# Side-chain swaps in an antibody Fv against a bacterial PqqD family protein

Target, a PqqD family protein: MTYLQQRQDCVTRQIGDETIIVPVRSHVADLEAIYTLNELGSLIWKLLDGHTNTHQIAATLCESYDVMYSEALQDVHAFLNALEAAGLIVHPTAQGA

Starting Fv, with heavy (HC) and light (LC) chains each numbered sequentially: VH: QVQLVQSGAEVKKPGSSVKVSCKASGGTFKDYIISWVRQAPGQGLEWMGWIAPGKGSSNYAQKFQGRVIITADESSNTAYMELNSLKSEDTAVYYCAKQDIRYIPYMYIYLLKMDMIWGQGTMVTVSS VL: DIVLTQTPLSLPVSLGDQASISCRSSQSHLDSDGITFLHWYLQKPGQSPKLLIYKISNRASGVPDRFSGSGSGTDFTLKISRVEAEDLGVYFCSQATIFLQFTFGAGTKLELK

Modelled complex:
Amino acid sequence: MTYLQQRQDCVTRQIGDETIIVPVRSHVADLEAIYTLNELGSLIWKLLDGHTNTHQIAATLCESYDVMYSEALQDVHAFLNALEAAGLIVHPTAQGA
Amino acid sequence: QVQLVQSGAEVKKPGSSVKVSCKASGGTFKDYIISWVRQAPGQGLEWMGWIAPGKGSSNYAQKFQGRVIITADESSNTAYMELNSLKSEDTAVYYCAKQDIRYIPYMYIYLLKMDMIWGQGTMVTVSS
Amino acid sequence: DIVLTQTPLSLPVSLGDQASISCRSSQSHLDSDGITFLHWYLQKPGQSPKLLIYKISNRASGVPDRFSGSGSGTDFTLKISRVEAEDLGVYFCSQATIFLQFTFGAGTKLELK
Repeated sequence: MTYLQQRQDCVTRQIGDETIIVPVRSHVADLEAIYTLNELGSLIWKLLDGHTNTHQIAATLCESYDVMYSEALQDVHAFLNALEAAGLIVHPTAQGA
Repeated sequence: QVQLVQSGAEVKKPGSSVKVSCKASGGTFKDYIISWVRQAPGQGLEWMGWIAPGKGSSNYAQKFQGRVIITADESSNTAYMELNSLKSEDTAVYYCAKQDIRYIPYMYIYLLKMDMIWGQGTMVTVSS
Repeated sequence: DIVLTQTPLSLPVSLGDQASISCRSSQSHLDSDGITFLHWYLQKPGQSPKLLIYKISNRASGVPDRFSGSGSGTDFTLKISRVEAEDLGVYFCSQATIFLQFTFGAGTKLELK
């Protein structure tokens, strides 16, 4: 089971219902961009704690908002793929092996 | 490619208002940030504010807060800058410039660098 | 608000000279409200500004390697190793916040002696 976690070296700022993410390290794929998460994106971002997968995120959205699970899952995949491509999330790995 | 065409030069009296238009052709207008920058004769550049039509938001420089209104009409792909209570110090060339926003589910992305596309400028002269 | 102070305001040169333009920011770097980046523009008479250097030291597309930018903290420098006629004009530094709020320096006019 694959879990998702925020990368720790990003600068974030909460402004109203939005979260602004600025990558500060030169190895991030898109150093020249600002990522602004809307209210739902901010909620999802807070769920990325190393213990939550894509299906759990989509289910959480369906519990709180009037969306179909299949649509939510599709949008969550697109969102997380973009965060991963930007180098803003990681897959936690076991250590000490 | 994307072009920004501004309205023509205007001569105004002190105390009046001016509304400059900036029409975008090409590209997707909802995906733009349109900034307004002015330049008095022989002077530097002064940022006034921006509008993001797809996000439905705007931001103004503090110096112009209360005097400037920046709007957009998506049906005509046109942004507007209106400056009220004109003074002779407002005599300047007014530029619009655009940057892109990329929208995806739950977020939007914009570039930090200011590699903008600029309109041709609109001379506004304020004199008695 | 961030204030950018450019020096000199006028820089007379001969073709082939080395030129150096300074920009000093009133604020050092990111505080709680935003990260900022310093850019350089060239404006020739009758034209809109054109991006020259972005993020302190990166040349924009098509900009010759005789242009270089450097600096950190509050002090930034644009250098031209050999001035050519096409380089004449007014150079502006600019900072932008993560909220796309912009500040420009007053400009440095690079002109022939």

Nothing was measured in a lab; every structure and outcome came from a prediction model.

## Design 1: HC Tyr106Lys, LC Ser32Trp, LC Ile98Ala

With these swaps, the Fv was predicted to bind far worse than the parent sequence, here the starting Fv. The model could not place it reliably. HC Tyr106 (CDR-H3) had nestled among target Leu40, Gly41, Ile44, Leu61, Asp75, Val76 and Phe79, a mostly nonpolar pocket ill suited to a charge. LC Ile98 (CDR-L3) had covered target Ile20 and Ile34, and LC Ser32 (CDR-L1) had grazed target Arg13. Any of the swaps could have contributed.

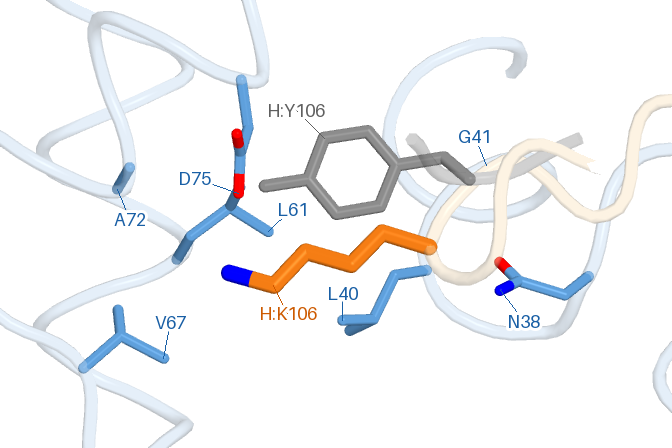
HC Tyr106Lys laid onto the parent's pose near target Leu40, Leu61 and Asp75, with the old side chain gray, the new one orange and target residues blue. Only one of the repeated predictions is pictured each time, with dashes for its possible hydrogen bonds; the description keeps to bonds found in a majority of the models.

## Design 2: HC Tyr110Phe, LC Leu30Phe

For this pair, the model expected binding to hold. HC Phe110 (CDR-H3) lost tyrosine's side-chain contact with target Ile34 but kept their backbone hydrogen bond, suggesting that the hydroxyl was dispensable. LC position 30 (CDR-L1) had no consistent contact either way. The parent stayed.

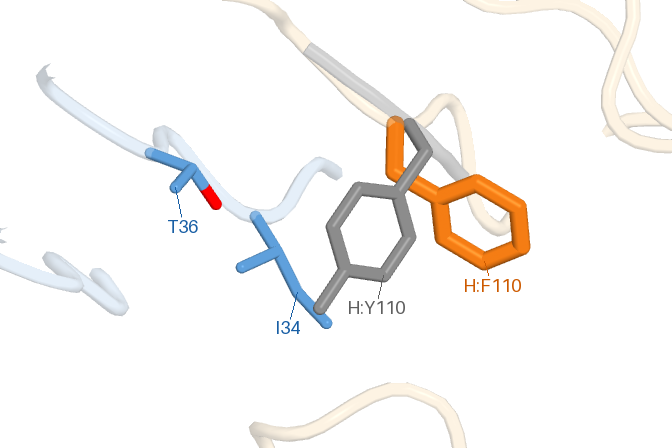
HC Tyr110Phe beside target Ile34 and Thr36.

## Design 3: LC Asp33Asn, LC Phe99Leu

Tighter binding was computed for these swaps. In CDR-L1, LC Asn33 formed a backbone hydrogen bond with target Arg13, which aspartate had only brushed. In CDR-L3, LC Leu99 kept phenylalanine's contact with target Ile15 but gave up Ile20. The new bond may have helped, though neither swap was tried alone. This became the parent sequence.

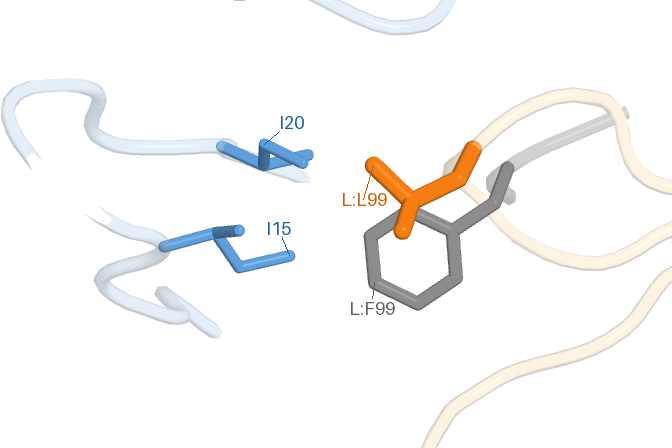
LC Phe99Leu beside target Ile15 and Ile20.

## Design 4: HC Met107Phe, LC Phe37Tyr, LC Leu99Ala

Carrying these swaps, the modelled complex appeared far less stable than the parent's. No dependable arrangement emerged. HC Met107 (CDR-H3) had lain against target Tyr35, Leu37, Phe79, Ala82 and Leu83, where a rigid ring might fit less easily than a flexible chain. LC Phe37 (CDR-L1) and Leu99 had covered target Ile34 and Ile15, respectively, so several nonpolar contacts were disturbed together.

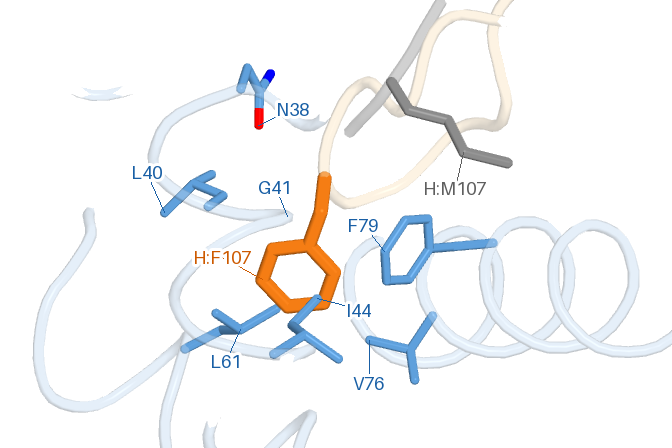
HC Met107Phe laid onto the parent's pose, with target Asn38, Leu40 and Phe79.

## Design 5: HC Tyr106His, HC Met107Ile

With both swaps, the Fv was predicted to bind far worse. HC His106 added hydrogen bonds to target Asn38 and Asp75 but no longer reached Gly41, Ile44, Leu61 or Val76. HC Ile107 lost target Ala82, and HC Pro105 left target Asp75 and Ala78. The polar bonds apparently could not replace a filled pocket.

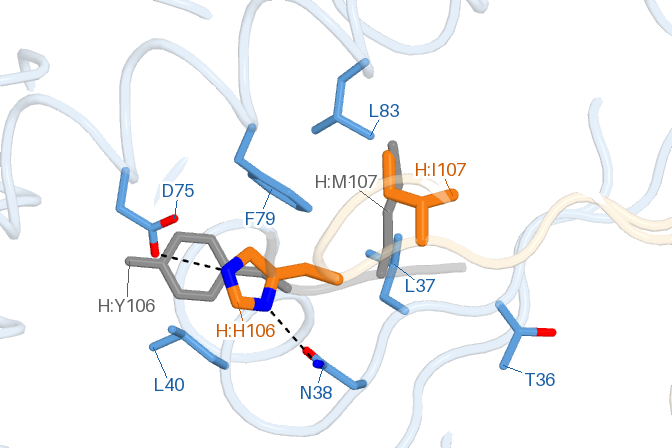
HC Tyr106His and Met107Ile among target Leu37, Asn38, Asp75 and Phe79.

## Design 6: HC Asp31Asn, HC Tyr106His

Here the model expected binding to fall sharply. HC His106 again traded pocket depth for polar bonds, HC Pro105 lost its contacts, and HC Met107 lost target Phe79. HC position 31 (CDR-H1) had no stable contact before or after, making histidine the likelier cause.

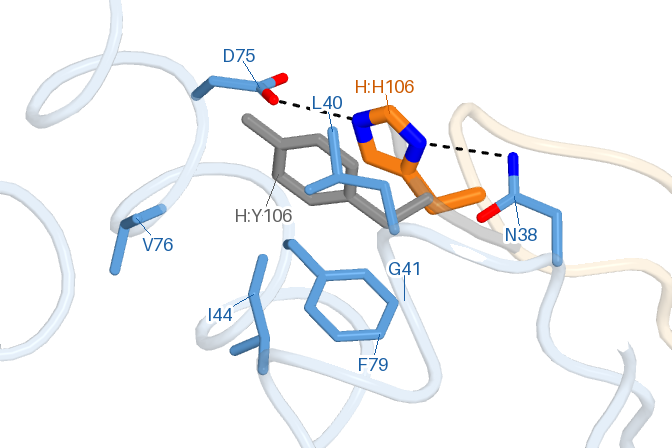
HC Tyr106His with target Asn38, Leu40, Asp75 and Phe79.

## Design 7: HC Leu111Asn, LC Gly34Asn, LC Leu99Ile

The computation gave tighter binding for this combination. HC Asn111 (CDR-H3), like leucine, only skimmed target Glu32 and Ala33. LC Asn34 (CDR-L1) lost glycine's faint contact with target Arg13, and LC Ile99 exchanged firm contact with target Ile15 for light contact with Ile15 and Ile20. These contacts did not explain the gain. All three swaps entered the parent sequence.

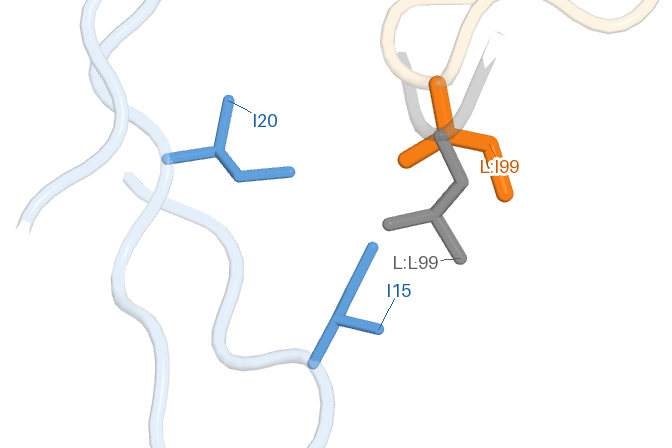
LC Leu99Ile beside target Ile15 and Ile20.

## Design 8: HC Pro105Leu, HC Tyr106Lys, LC Asn33Arg

With these swaps, the predicted complex looked much less stable than the new parent's. HC Lys106 kept the backbone bond to target Asn38 but lost Leu61, Asp75 and Val76, probably filling the pocket poorly. HC Leu105 traded target Asp75 for Phe79, and HC Met107 lost target Tyr35. LC Arg33 made a backbone bond with target Arg13, evidently without compensating.

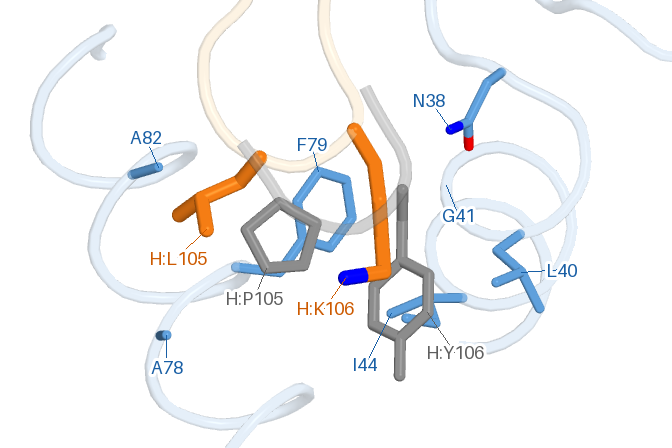
HC Pro105Leu and Tyr106Lys near target Asn38, Leu40, Ala78 and Phe79.

## Design 9: LC Phe37Leu, LC Lys55Arg

Given this pair, the Fv was predicted to bind far worse. LC Arg55 (CDR-L2) preserved lysine's hydrogen bond to the backbone of target Leu31. The smaller LC Leu37 lost target Ile34, however, and LC Ile98 lost target Arg13, although LC Ile35 gained target Leu31. The missing ring was a plausible but unproven cause.

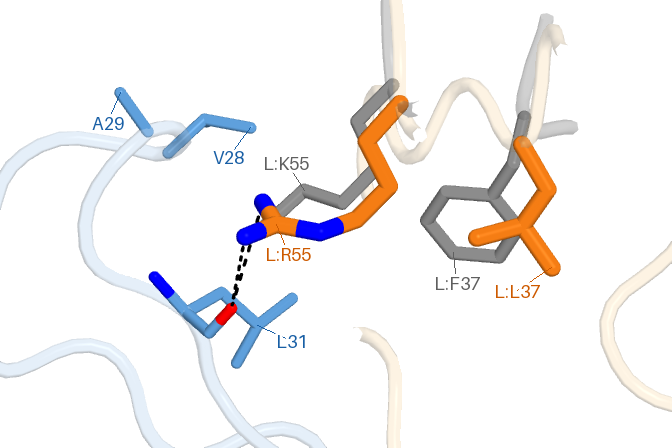
LC Lys55Arg and Phe37Leu near target Val28, Ala29 and Leu31, with the parent laid onto the new pose.

## Design 10: HC Lys113Gly, LC Thr97Asn

For these CDR-H3 and CDR-L3 swaps, the model expected little change in binding. Neither position held the target steadily before or after. HC Lys113's starting salt bridge with target Glu32 was already absent from the parent, which may explain why the charge was expendable. The parent was kept.

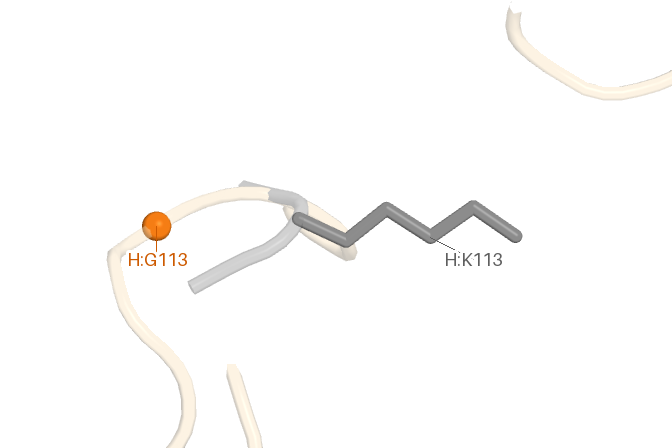
HC Lys113Gly, with the parent laid onto the new pose and no target residue close enough to draw.

## Design 11: HC Tyr106Asn, HC Tyr108Phe, HC Tyr110Asp

Much weaker binding was computed for these CDR-H3 swaps. The model found no trustworthy placement. In the parent, these tyrosines had bonded backbone to backbone with target Asn38, Thr36 and Ile34, respectively, like a paired strand. HC Tyr108 had also hydrogen-bonded to target Glu18. Removing its hydroxyl and both flanking rings probably stripped too much support from that pairing.

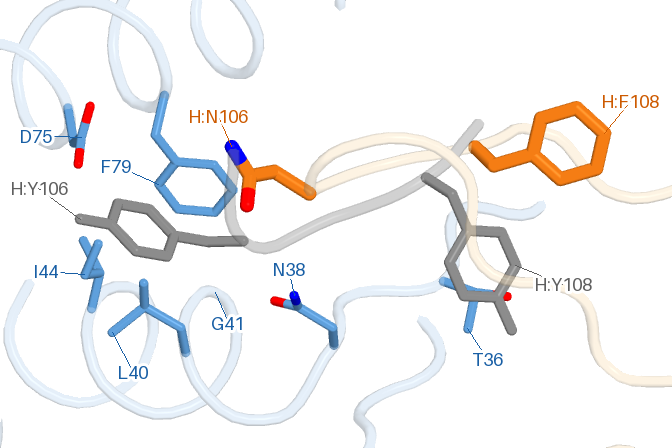
HC Tyr106Asn and Tyr108Phe with target Thr36, Asn38, Leu40 and Phe79.

## Design 12: HC Tyr106His, LC Ser32Glu, LC Asn33Tyr

Carrying these swaps, the modelled complex appeared less stable. HC His106 again fell short of target Ile44, Leu61 and Val76. LC Glu32 lost serine's backbone bond with target Arg13, while LC Tyr33 settled against that arginine. The decline was milder than with histidine earlier, but no single swap could be credited.

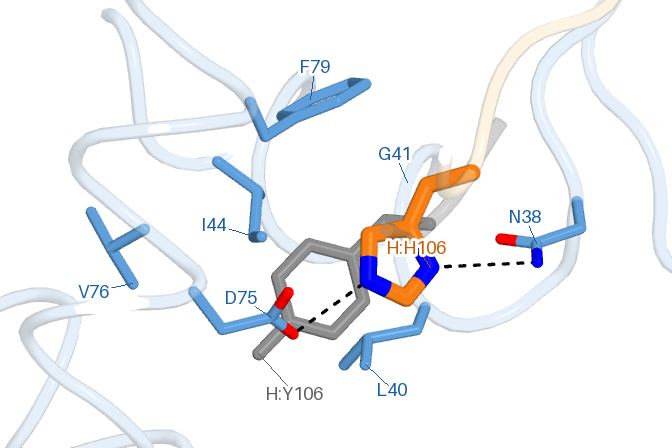
HC Tyr106His with target Asn38, Ile44, Asp75 and Val76.

## Design 13: HC Leu112Gly, LC Tyr54Met, LC Ile98Arg

With these swaps, the Fv was predicted to bind far worse. HC Leu112 (CDR-H3) had covered target Leu31 through Ile34 and bonded to the Glu32 backbone; glycine kept only glancing contact. LC Arg98 abandoned target Arg13, Ile20, Val22 and Ile34, a largely nonpolar patch whose arginine might also repel it. Framework LC position 54 had no lasting contact either way. Elsewhere, HC Lys55 (CDR-H2) lost its salt bridge with target Glu18.

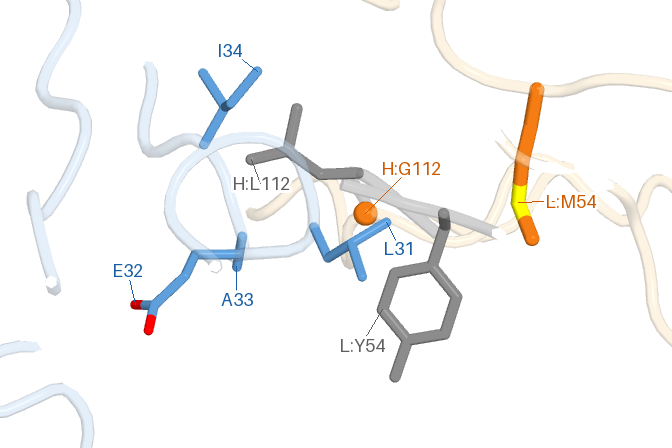
HC Leu112Gly and LC Tyr54Met beside target Leu31, Glu32, Ala33 and Ile34.

## Design 14: HC Ile104Val, HC Tyr110Thr, LC Ile35Tyr

For this set, the model expected binding to fall. HC Val104 (CDR-H3) firmed up a faint contact with target Ala82, and LC Tyr35 (CDR-L1) moved from target Val22 to Val11. HC Thr110 kept only the backbone bond to target Ile34, but so had the tolerated phenylalanine, leaving the cause unclear.

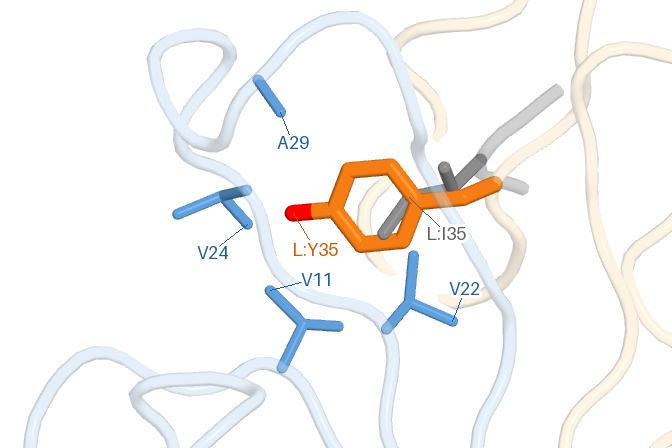
LC Ile35Tyr near target Val11, Val22, Val24 and Ala29.

## Design 15: HC Tyr106Asn, HC Asn111Lys, LC Tyr54Arg

The computed result was far weaker binding. The Fv shifted: HC Asn106 left the pocket, and HC Tyr108 took over the contacts with target Asn38 and Leu40, suggesting that the loop had slipped without its anchor. HC Lys111 reached target Ala33 and Tyr35, and LC Arg54 formed a salt bridge with target Glu32, but these did not offset the loss.

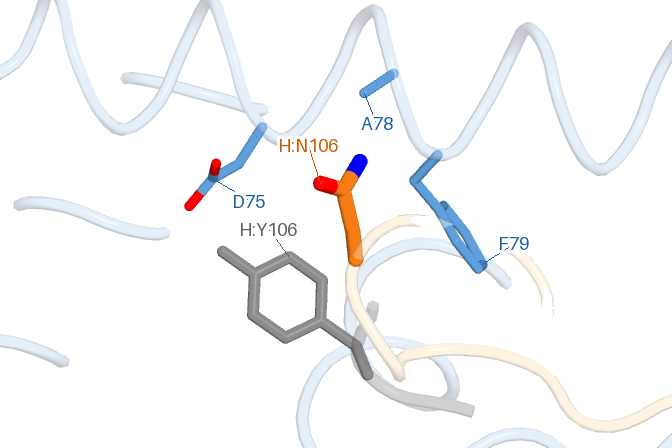
HC Tyr106Asn near target Asp75, Ala78 and Phe79, with the parent laid onto the new pose.

## Design 16: HC Met107Gln, LC Tyr54Arg

Carrying this pair, the predicted complex appeared far less stable. Of methionine's partners, HC Gln107 kept only target Leu37, and HC Tyr106 lost target Val76. LC Ser32 and Lys55 also lost their hydrogen bonds. LC Arg54 made no persistent contact, so a polar amide on a nonpolar patch was the likelier problem.

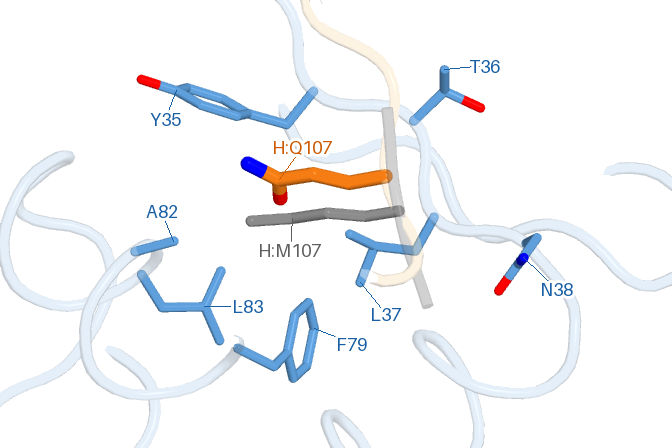
HC Met107Gln among target Tyr35, Leu37, Phe79, Ala82 and Leu83.

## The final sequence

Design 7 was the best overall, with a confidently modelled interface and far better predicted binding than the starting Fv. It carried HC Leu111Asn and LC Asp33Asn, Gly34Asn and Phe99Ile.

Final Fv: VH: QVQLVQSGAEVKKPGSSVKVSCKASGGTFKDYIISWVRQAPGQGLEWMGWIAPGKGSSNYAQKFQGRVIITADESSNTAYMELNSLKSEDTAVYYCAKQDIRYIPYMYIYNLKMDMIWGQGTMVTVSS VL: DIVLTQTPLSLPVSLGDQASISCRSSQSHLDSNNITFLHWYLQKPGQSPKLLIYKISNRASGVPDRFSGSGSGTDFTLKISRVEAEDLGVYFCSQATIILQFTFGAGTKLELK

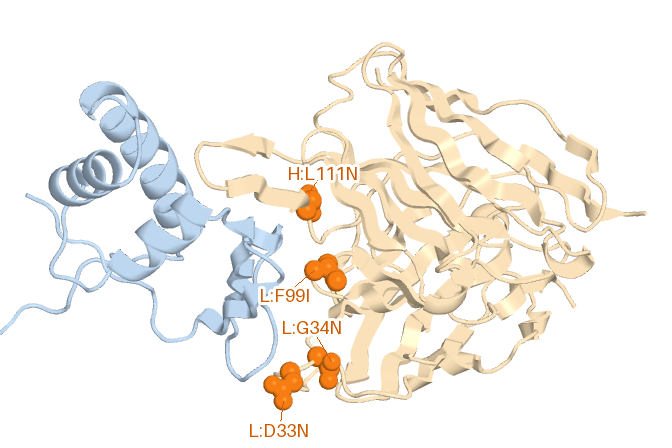
The final complex, with the target pale blue, the Fv pale orange and side chains that differ from the start as orange spheres.

## What this target wants

The predictions favored a CDR-H3 paired with the target backbone at Glu32, Ile34, Thr36 and Asn38, anchored by a large aromatic at HC 106 and a flexible nonpolar chain at HC 107. Tyrosine and methionine filled those roles, and every design replacing either fared worse, although always alongside other swaps.

The best model also kept nonpolar HC Pro105, HC Leu112, LC Ile35, LC Phe37 and LC Ile98, the last two joining HC Leu112 around target Ile34. Polar support came from HC Lys55 and Tyr108 at target Glu18, LC Ser32 at target Arg13, and LC Lys55 at target Leu31. The gains came with peripheral swaps, including a medium aliphatic residue at LC 99.

The predictions argued against shrinking the nonpolar anchors or making them polar or charged, even when a new hydrogen bond or salt bridge appeared in exchange.